Side-chain replacements in a nanobody against a BrnT family toxin

Target, a BrnT family toxin: MSHLTFDWDPRKDASNRKKHDVSFNEAKTAFTDEFGRLIADPDHSTDEDRFILLGTSIHSRLLVVCHCVRDGETIRIISARKADKQERKTYEGYRYA

Starting nanobody (VHH): EVQLVESGGGLVQPGGSLRLSCVGSGRNVLIFSAGWYRQAPGQEPEFLARIGILGGAAYADSVKGRFTISRDLAKSTVYLQMDYLKPEDTAVYYCNALIYYEEEDAWGQGTQVTVSS

Predicted complex (target, then binder):
Amino acid sequence: MSHLTFDWDPRKDASNRKKHDVSFNEAKTAFTDEFGRLIADPDHSTDEDRFILLGTSIHSRLLVVCHCVRDGETIRIISARKADKQERKTYEGYRYA
Amino acid sequence: EVQLVESGGGLVQPGGSLRLSCVGSGRNVLIFSAGWYRQAPGQEPEFLARIGILGGAAYADSVKGRFTISRDLAKSTVYLQMDYLKPEDTAVYYCNALIYYEEEDAWGQGTQVTVSS
């Protein structure tokens, strides 16, 4: 039986809130978006597989959430920011096509 | 590569029920989201329902209240319970999944559902 959990480094959460005005608690809620898109993170491919979620948070903001999946049971959030204009167009093209 | 296999289709009378299954095969399949779509001959594909990794679901208005999507993460399986079936539900039903470690959405080959009096 699988139980999905989330974790993160609290120091990275604090700096992400300061830099991007997005908390990791909000970023976690973007995983509720069943129309979210996954993109492989090209910058980090050797030691752990990182992914980018393009998904809408519970606060109705489209976020870009960098994360990895550990042991098939834990999502570690690494960073999060609001999507830019082009990323929003991409998401809307997929969801409303 | 991940393969999706639909099952549970068949012939049913109006008012009846069917439960469709979509099983992902392959090593370490973790489904981020999955959904059901259908296509009748000569028609455009129609979205029916989608479920995310945290269990939230969305439904098309045409099936809301009659169809229920669910998932079993441990079995890499997504279900569509279809109740109060009508002749207009006759179509080939396809599952689609967005899967970690796969570059593209996965699609099944489809399962026929026929609702006929």

The target site combined helical residues K28, F31 and T32, a loop from D33 to G36, and strand residues including F6, R37, L38, F51, H67 and V69. The nanobody met it with all three CDRs and framework residue F47. Numbering runs sequentially along each chain, without an antibody scheme, and all replacements were in the nanobody. Every structure and binding outcome here was computed, and none was measured.

The first design, L54N in CDR2, sharply decreased predicted affinity. The leucine had rested against target L4, F6, F31 and T32, whereas the asparagine variant could not be placed reliably. A polar amide probably suited this largely hydrophobic patch poorly.

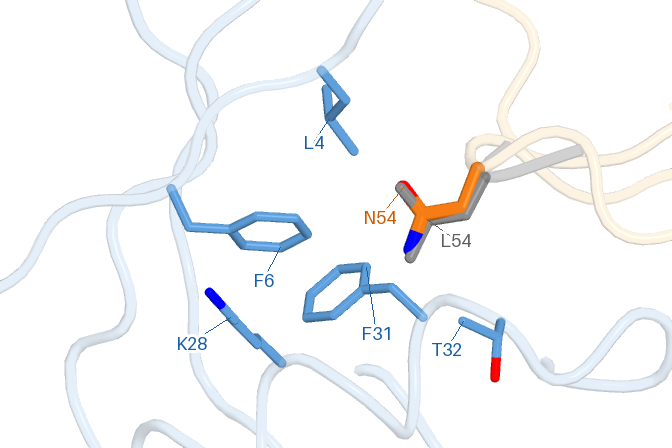
L54N near target L4, F6, F31 and T32, with the old side chain gray, the new one orange and target residues blue. Throughout, dashed lines are the polar contacts of just the one model drawn; the text follows the consensus of the predictions, so the two can differ.

Y100K in CDR3 also caused a large decrease in predicted affinity. The tyrosine had lain against target L38, F51, H67 and V69 and hydrogen-bonded to H67. Lysine, which gave no dependable binding mode, would have put a charge among mostly nonpolar neighbors.

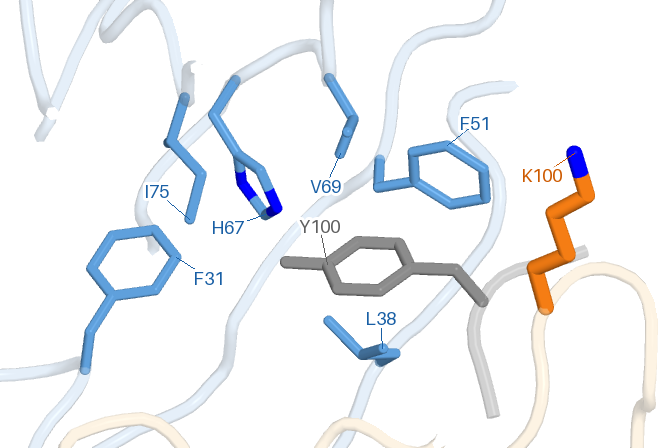
Y100K laid onto the earlier design's pose, near target L38, F51, H67 and V69.

With A58N in CDR2, predicted affinity decreased steeply. The alanine had touched target F35, and the variant's position on the target was uncertain. A larger, polar group may have fitted badly beside that ring.

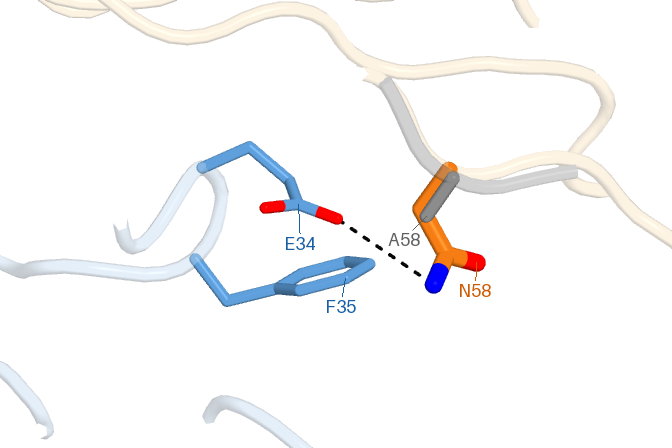
A58N beside target E34 and F35.

Y101V in CDR3 decreased predicted affinity greatly. The tyrosine had reached target D49 and F51, but valine yielded no trustworthy complex. The loss of broad aromatic surface was a plausible cause.

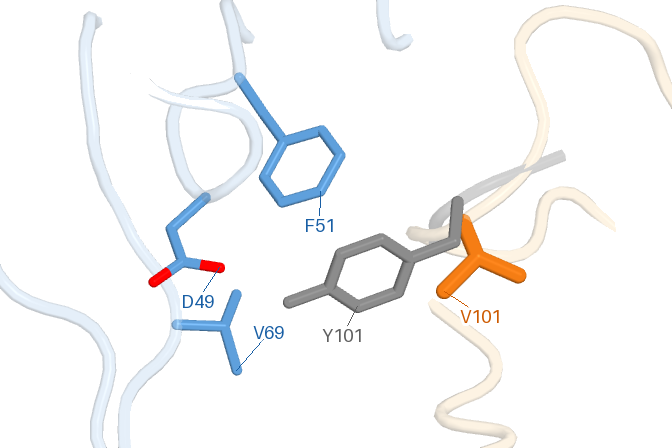
Y101V with target D49, F51 and V69.

A large decrease in predicted affinity followed G52L in CDR2. The glycine had only grazed target E34, and the leucine variant found no settled orientation. There was probably too little room for so large a side chain.

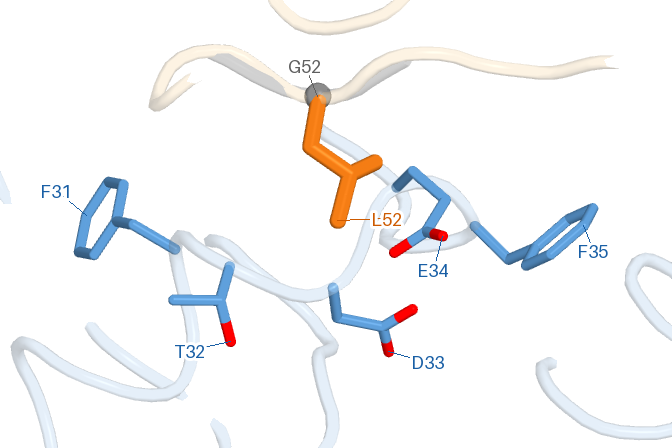
G52L laid onto the earlier design's pose, beside target residues F31 to F35.

Y100N decreased predicted affinity heavily and left the binding mode unresolved. Asparagine can form hydrogen bonds, but it was likely too short and polar to cover target L38, F51 and V69 as tyrosine had.

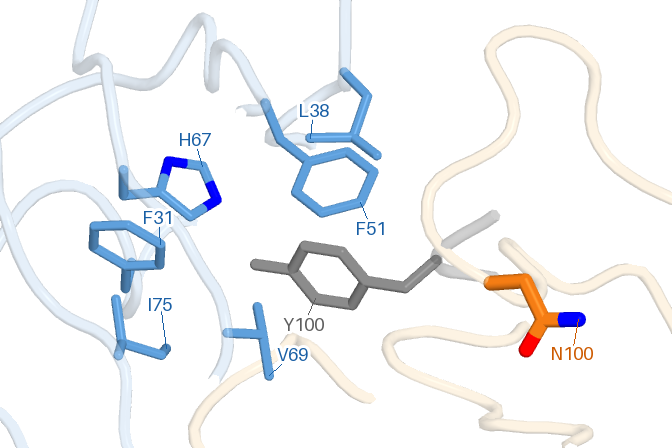
Y100N near target L38, F51, H67 and V69.

For Y100H, the decrease in predicted affinity was again large, with no reliable placement. Even a smaller aromatic ring did not substitute, suggesting that this spot favored tyrosine's combination of nonpolar area and a hydroxyl able to reach target H67.

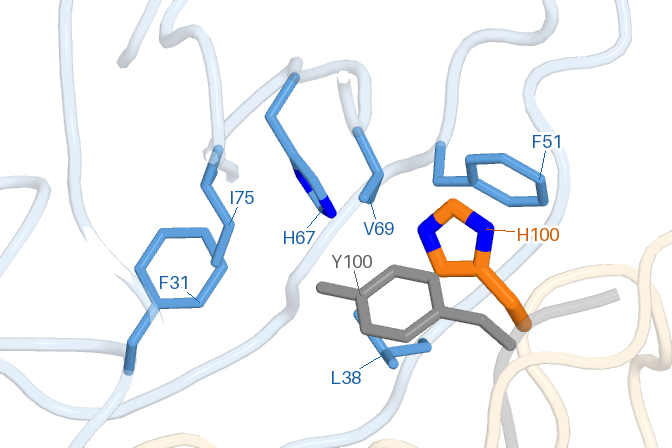
Y100H near target L38, F51, H67 and V69.

D105Y in CDR3 strongly decreased predicted affinity. The aspartate had formed a salt bridge with target R37, and the tyrosine variant had no convincing fit. Either the lost charge or the added bulk could have been responsible. The starting sequence remained the best design so far.

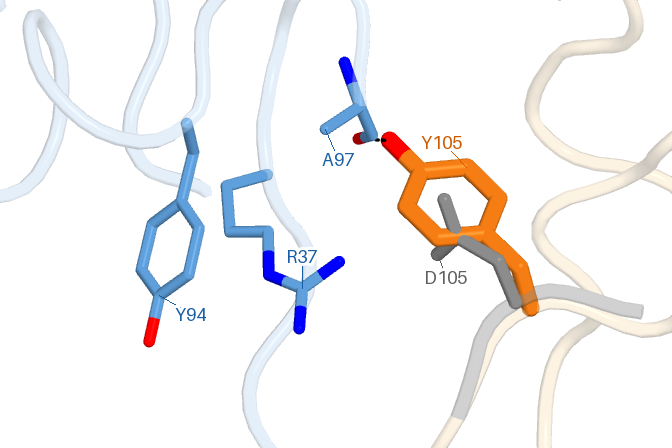
D105Y with target R37, Y94 and A97.

I53L in CDR2 increased predicted affinity and was carried forward. Isoleucine had contacted target L4, while leucine reached F31 as well, and nanobody residues 53 and 54 both gained backbone hydrogen bonds with that phenylalanine. Moving the branch away from the backbone may have let the loop settle closer. The gain came despite nanobody L98 loosening from target L38 and D105 losing its salt bridge, so that bridge appeared dispensable here.

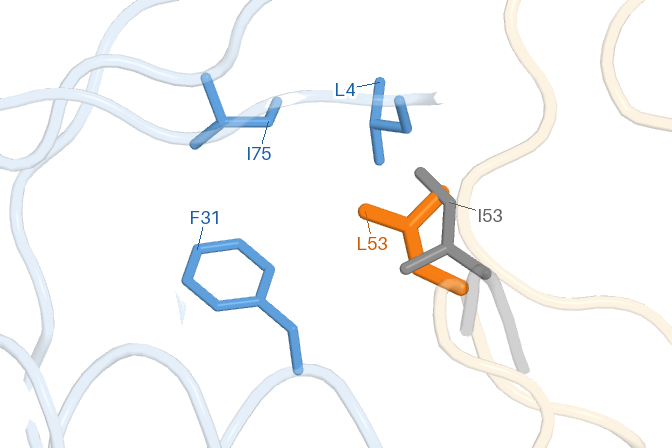
I53L with target L4, F31 and I75.

Predicted affinity decreased with L98E in CDR3. Leucine had only skimmed target G36, R37 and L38. Glutamate lay against R37 and L38, with a salt bridge to the former and a hydrogen bond to the latter's backbone, and nanobody Y101 gained a hydrogen bond to target D49. These contacts did not explain the decrease, though stripping water from a carboxylate may have cost more than they returned.

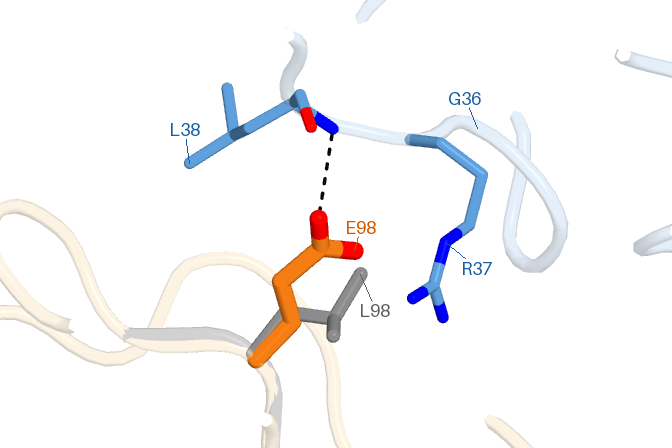
L98E beside target G36, R37 and L38.

F32M in CDR1 left predicted affinity essentially unchanged and was not kept. Methionine preserved the phenylalanine's contacts with target L38 and L53 but lost those with F31 and G36, while nanobody L54 gained contact with target K28. A flexible hydrophobic chain seemed an adequate substitute for the ring.

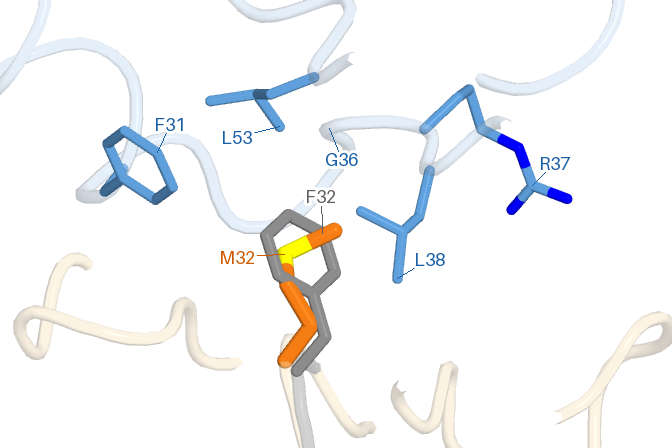
F32M with target F31, G36, L38 and L53.

Together, L30Y in CDR1 and L54F decreased predicted affinity by a wide margin. Nanobody residue 30 exchanged target V69 for G72. Residue 54 gained target L4 and kept F6 and F31, but lost T32 and its backbone hydrogen bond with F31. The salt bridge from nanobody D105 returned. The larger rings may have displaced the loops, although neither replacement could be blamed alone.

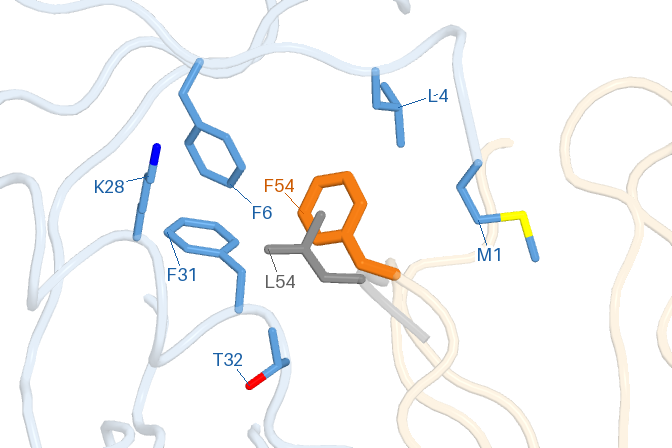
L54F with target L4, F6, F31 and T32.

L98Q increased predicted affinity, making this the best design so far. Where leucine had made only glancing contact, glutamine lay along target R37 and hydrogen-bonded to it and to the backbones of G36 and L38. Unlike glutamate, its neutral amide could both donate and accept hydrogen bonds, which probably suited this stretch of backbone. Nanobody D105 regained its salt bridge, though nanobody R50 now sat near the likewise positive target R37.

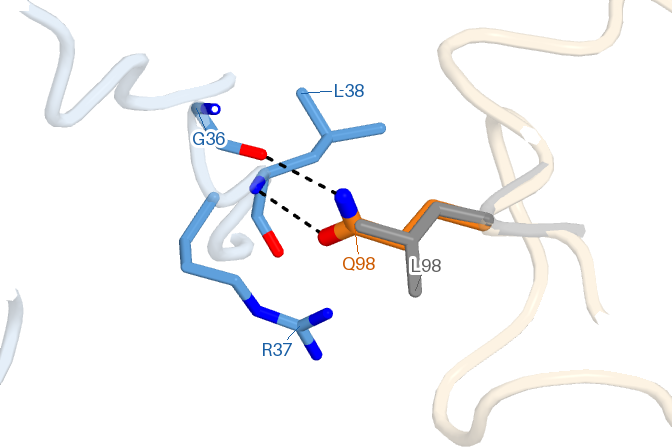
L98Q beside target G36, R37 and L38.

Combining F32M with G52A increased predicted affinity, and both were retained. Methionine touched target R37, L38 and L53, giving up F31 and G36. Alanine sat against target T32, D33 and E34, which glycine had only brushed. Nanobody A57 gained a backbone hydrogen bond to target E34, and nanobody L54 reached target K28. A methyl group may have filled a gap too small for leucine. The earlier neutral result for F32M pointed toward G52A, but that replacement was never tested alone.

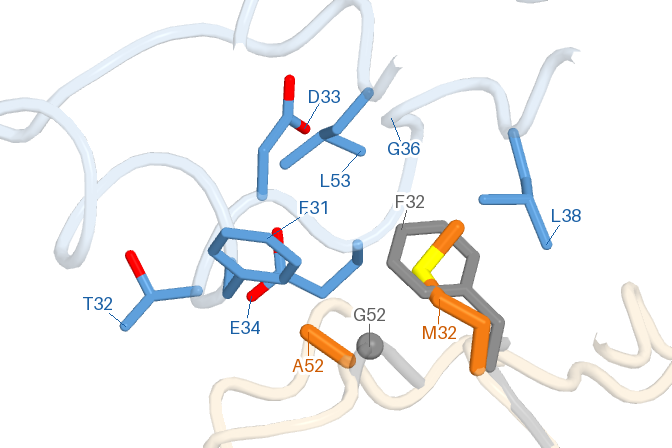
F32M and G52A with target residues F31 to E34, G36, L38 and L53.

An increase in predicted affinity came with G56T in CDR2, which was also carried forward. Glycine had hardly met target T32 and E34, whereas threonine nestled against T32 and hydrogen-bonded to its backbone. This apparently outweighed the loss of the backbone hydrogen bond between nanobody L53 and target F31.

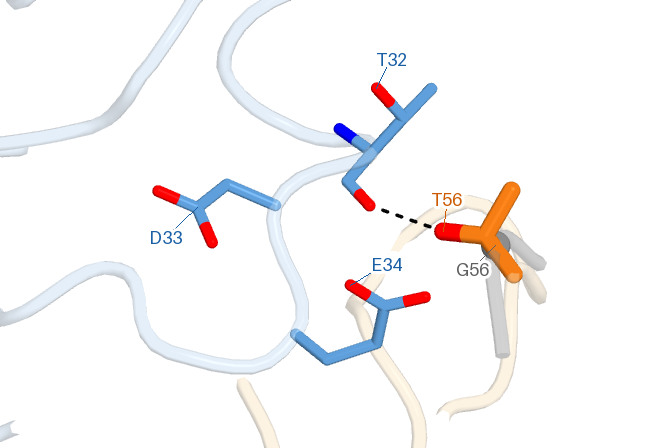
G56T beside target T32, D33 and E34.

S33G in CDR1, paired with L54I, decreased predicted affinity. Serine's light contact with target E34 and G36 disappeared, while isoleucine kept leucine's contacts with target F6, F31 and T32, including the backbone hydrogen bond. The contacts said little about the cause, which could have been a floppier CDR1 or the changed branching at position 54.

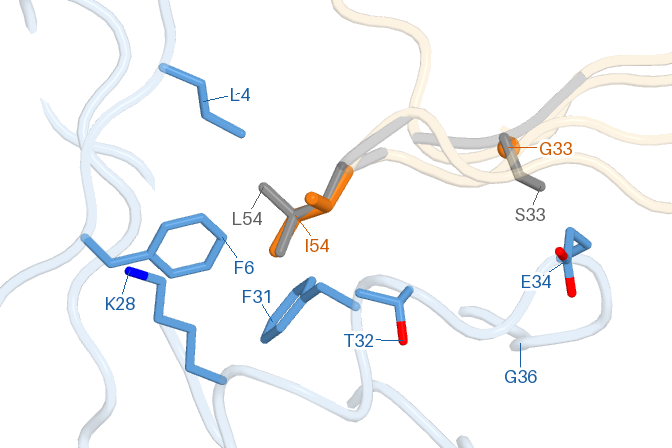
L54I and S33G with target F6, F31, T32, E34 and G36.

Predicted affinity also decreased when L54V was combined with Y101T. Valine still touched target F6, F31 and T32 but lost the backbone hydrogen bond, and threonine still touched target F51. Nanobody A58 lost contact with target F35, and nanobody Q98 lost its bond to target G36. The smaller side chains may have loosened the wider interface, but their effects could not be separated.

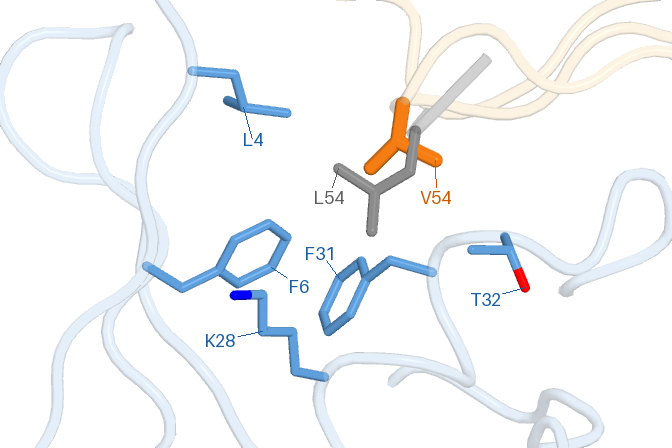
L54V with target F6, F31 and T32.

T56I produced a large decrease in predicted affinity. Isoleucine still contacted target T32 but lacked threonine's hydrogen bond to its backbone, and nanobody A57 lost its bond to target E34. Since both side chains are beta-branched, the hydroxyl was probably the important feature, although extra bulk may have contributed.

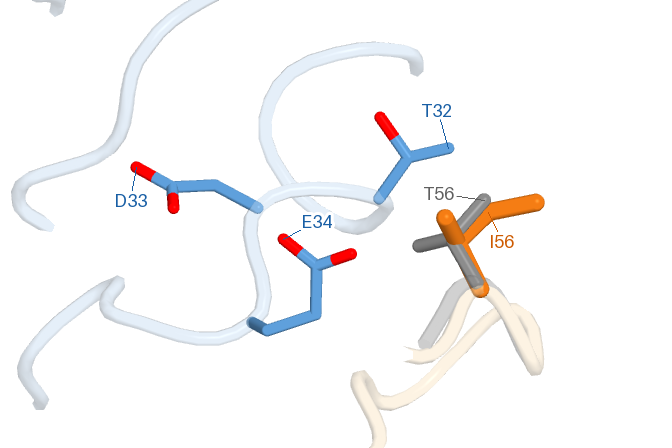
T56I beside target T32, D33 and E34.

With Q98E, predicted affinity decreased sharply. Glutamate formed a salt bridge with target R37, lay against R37 and L38, and kept the hydrogen bond to the L38 backbone, but lost the one to G36. A carboxylate cannot donate to a backbone carbonyl, and the salt bridge apparently did not compensate for that and for burying a charge.

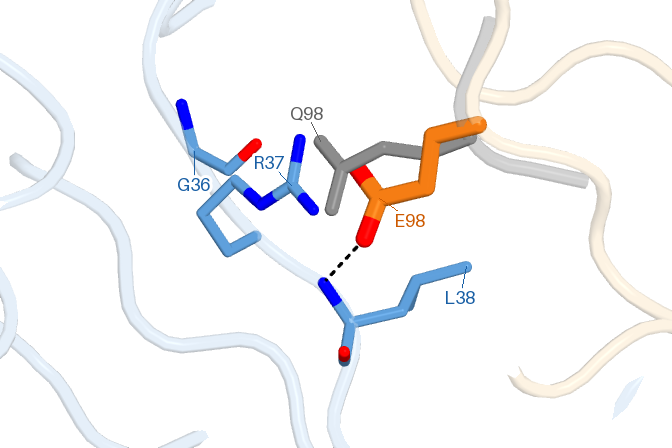
Q98E beside target G36, R37 and L38.

The best design overall carried F32M, G52A, I53L, G56T and L98Q. Its modelled interface was confident, and its predicted affinity was greatly increased over the start.

Final nanobody: EVQLVESGGGLVQPGGSLRLSCVGSGRNVLIMSAGWYRQAPGQEPEFLARIALLGTAAYADSVKGRFTISRDLAKSTVYLQMDYLKPEDTAVYYCNAQIYYEEEDAWGQGTQVTVSS

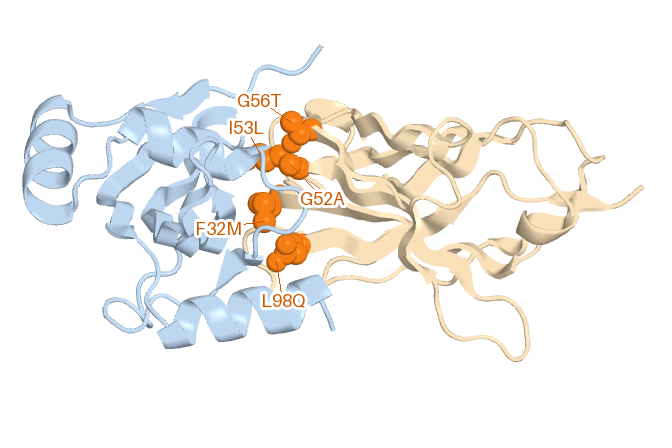
The final complex, with the target pale blue, the nanobody pale orange and side chains that differ from the start as orange spheres.

The predictions favored hydrophobic coverage of two target patches. Leucines at nanobody positions 53 and 54 covered the patch around target L4, F6 and F31, and every design that replaced L54 fared worse, although only asparagine was tried alone. On the strands, nanobody Y100 covered target L38, F51, H67 and V69, supported by Y101, L30 and either methionine or phenylalanine at position 32. Lysine, asparagine and histidine at position 100 were disfavored, as was valine at 101.

Along target T32 to L38, the predictions favored neutral side chains that hydrogen-bond to the backbone: threonine at nanobody position 56 and glutamine at 98. Small residues suited positions 52 and 58, while nanobody F47 and R50 lay against target F35, and aspartate was preferred to tyrosine at 105, near target R37. The choices to avoid were a large side chain at 52, asparagine at 58, isoleucine in place of the hydroxyl-bearing residue at 56, and glutamate at 98, even though it formed a salt bridge.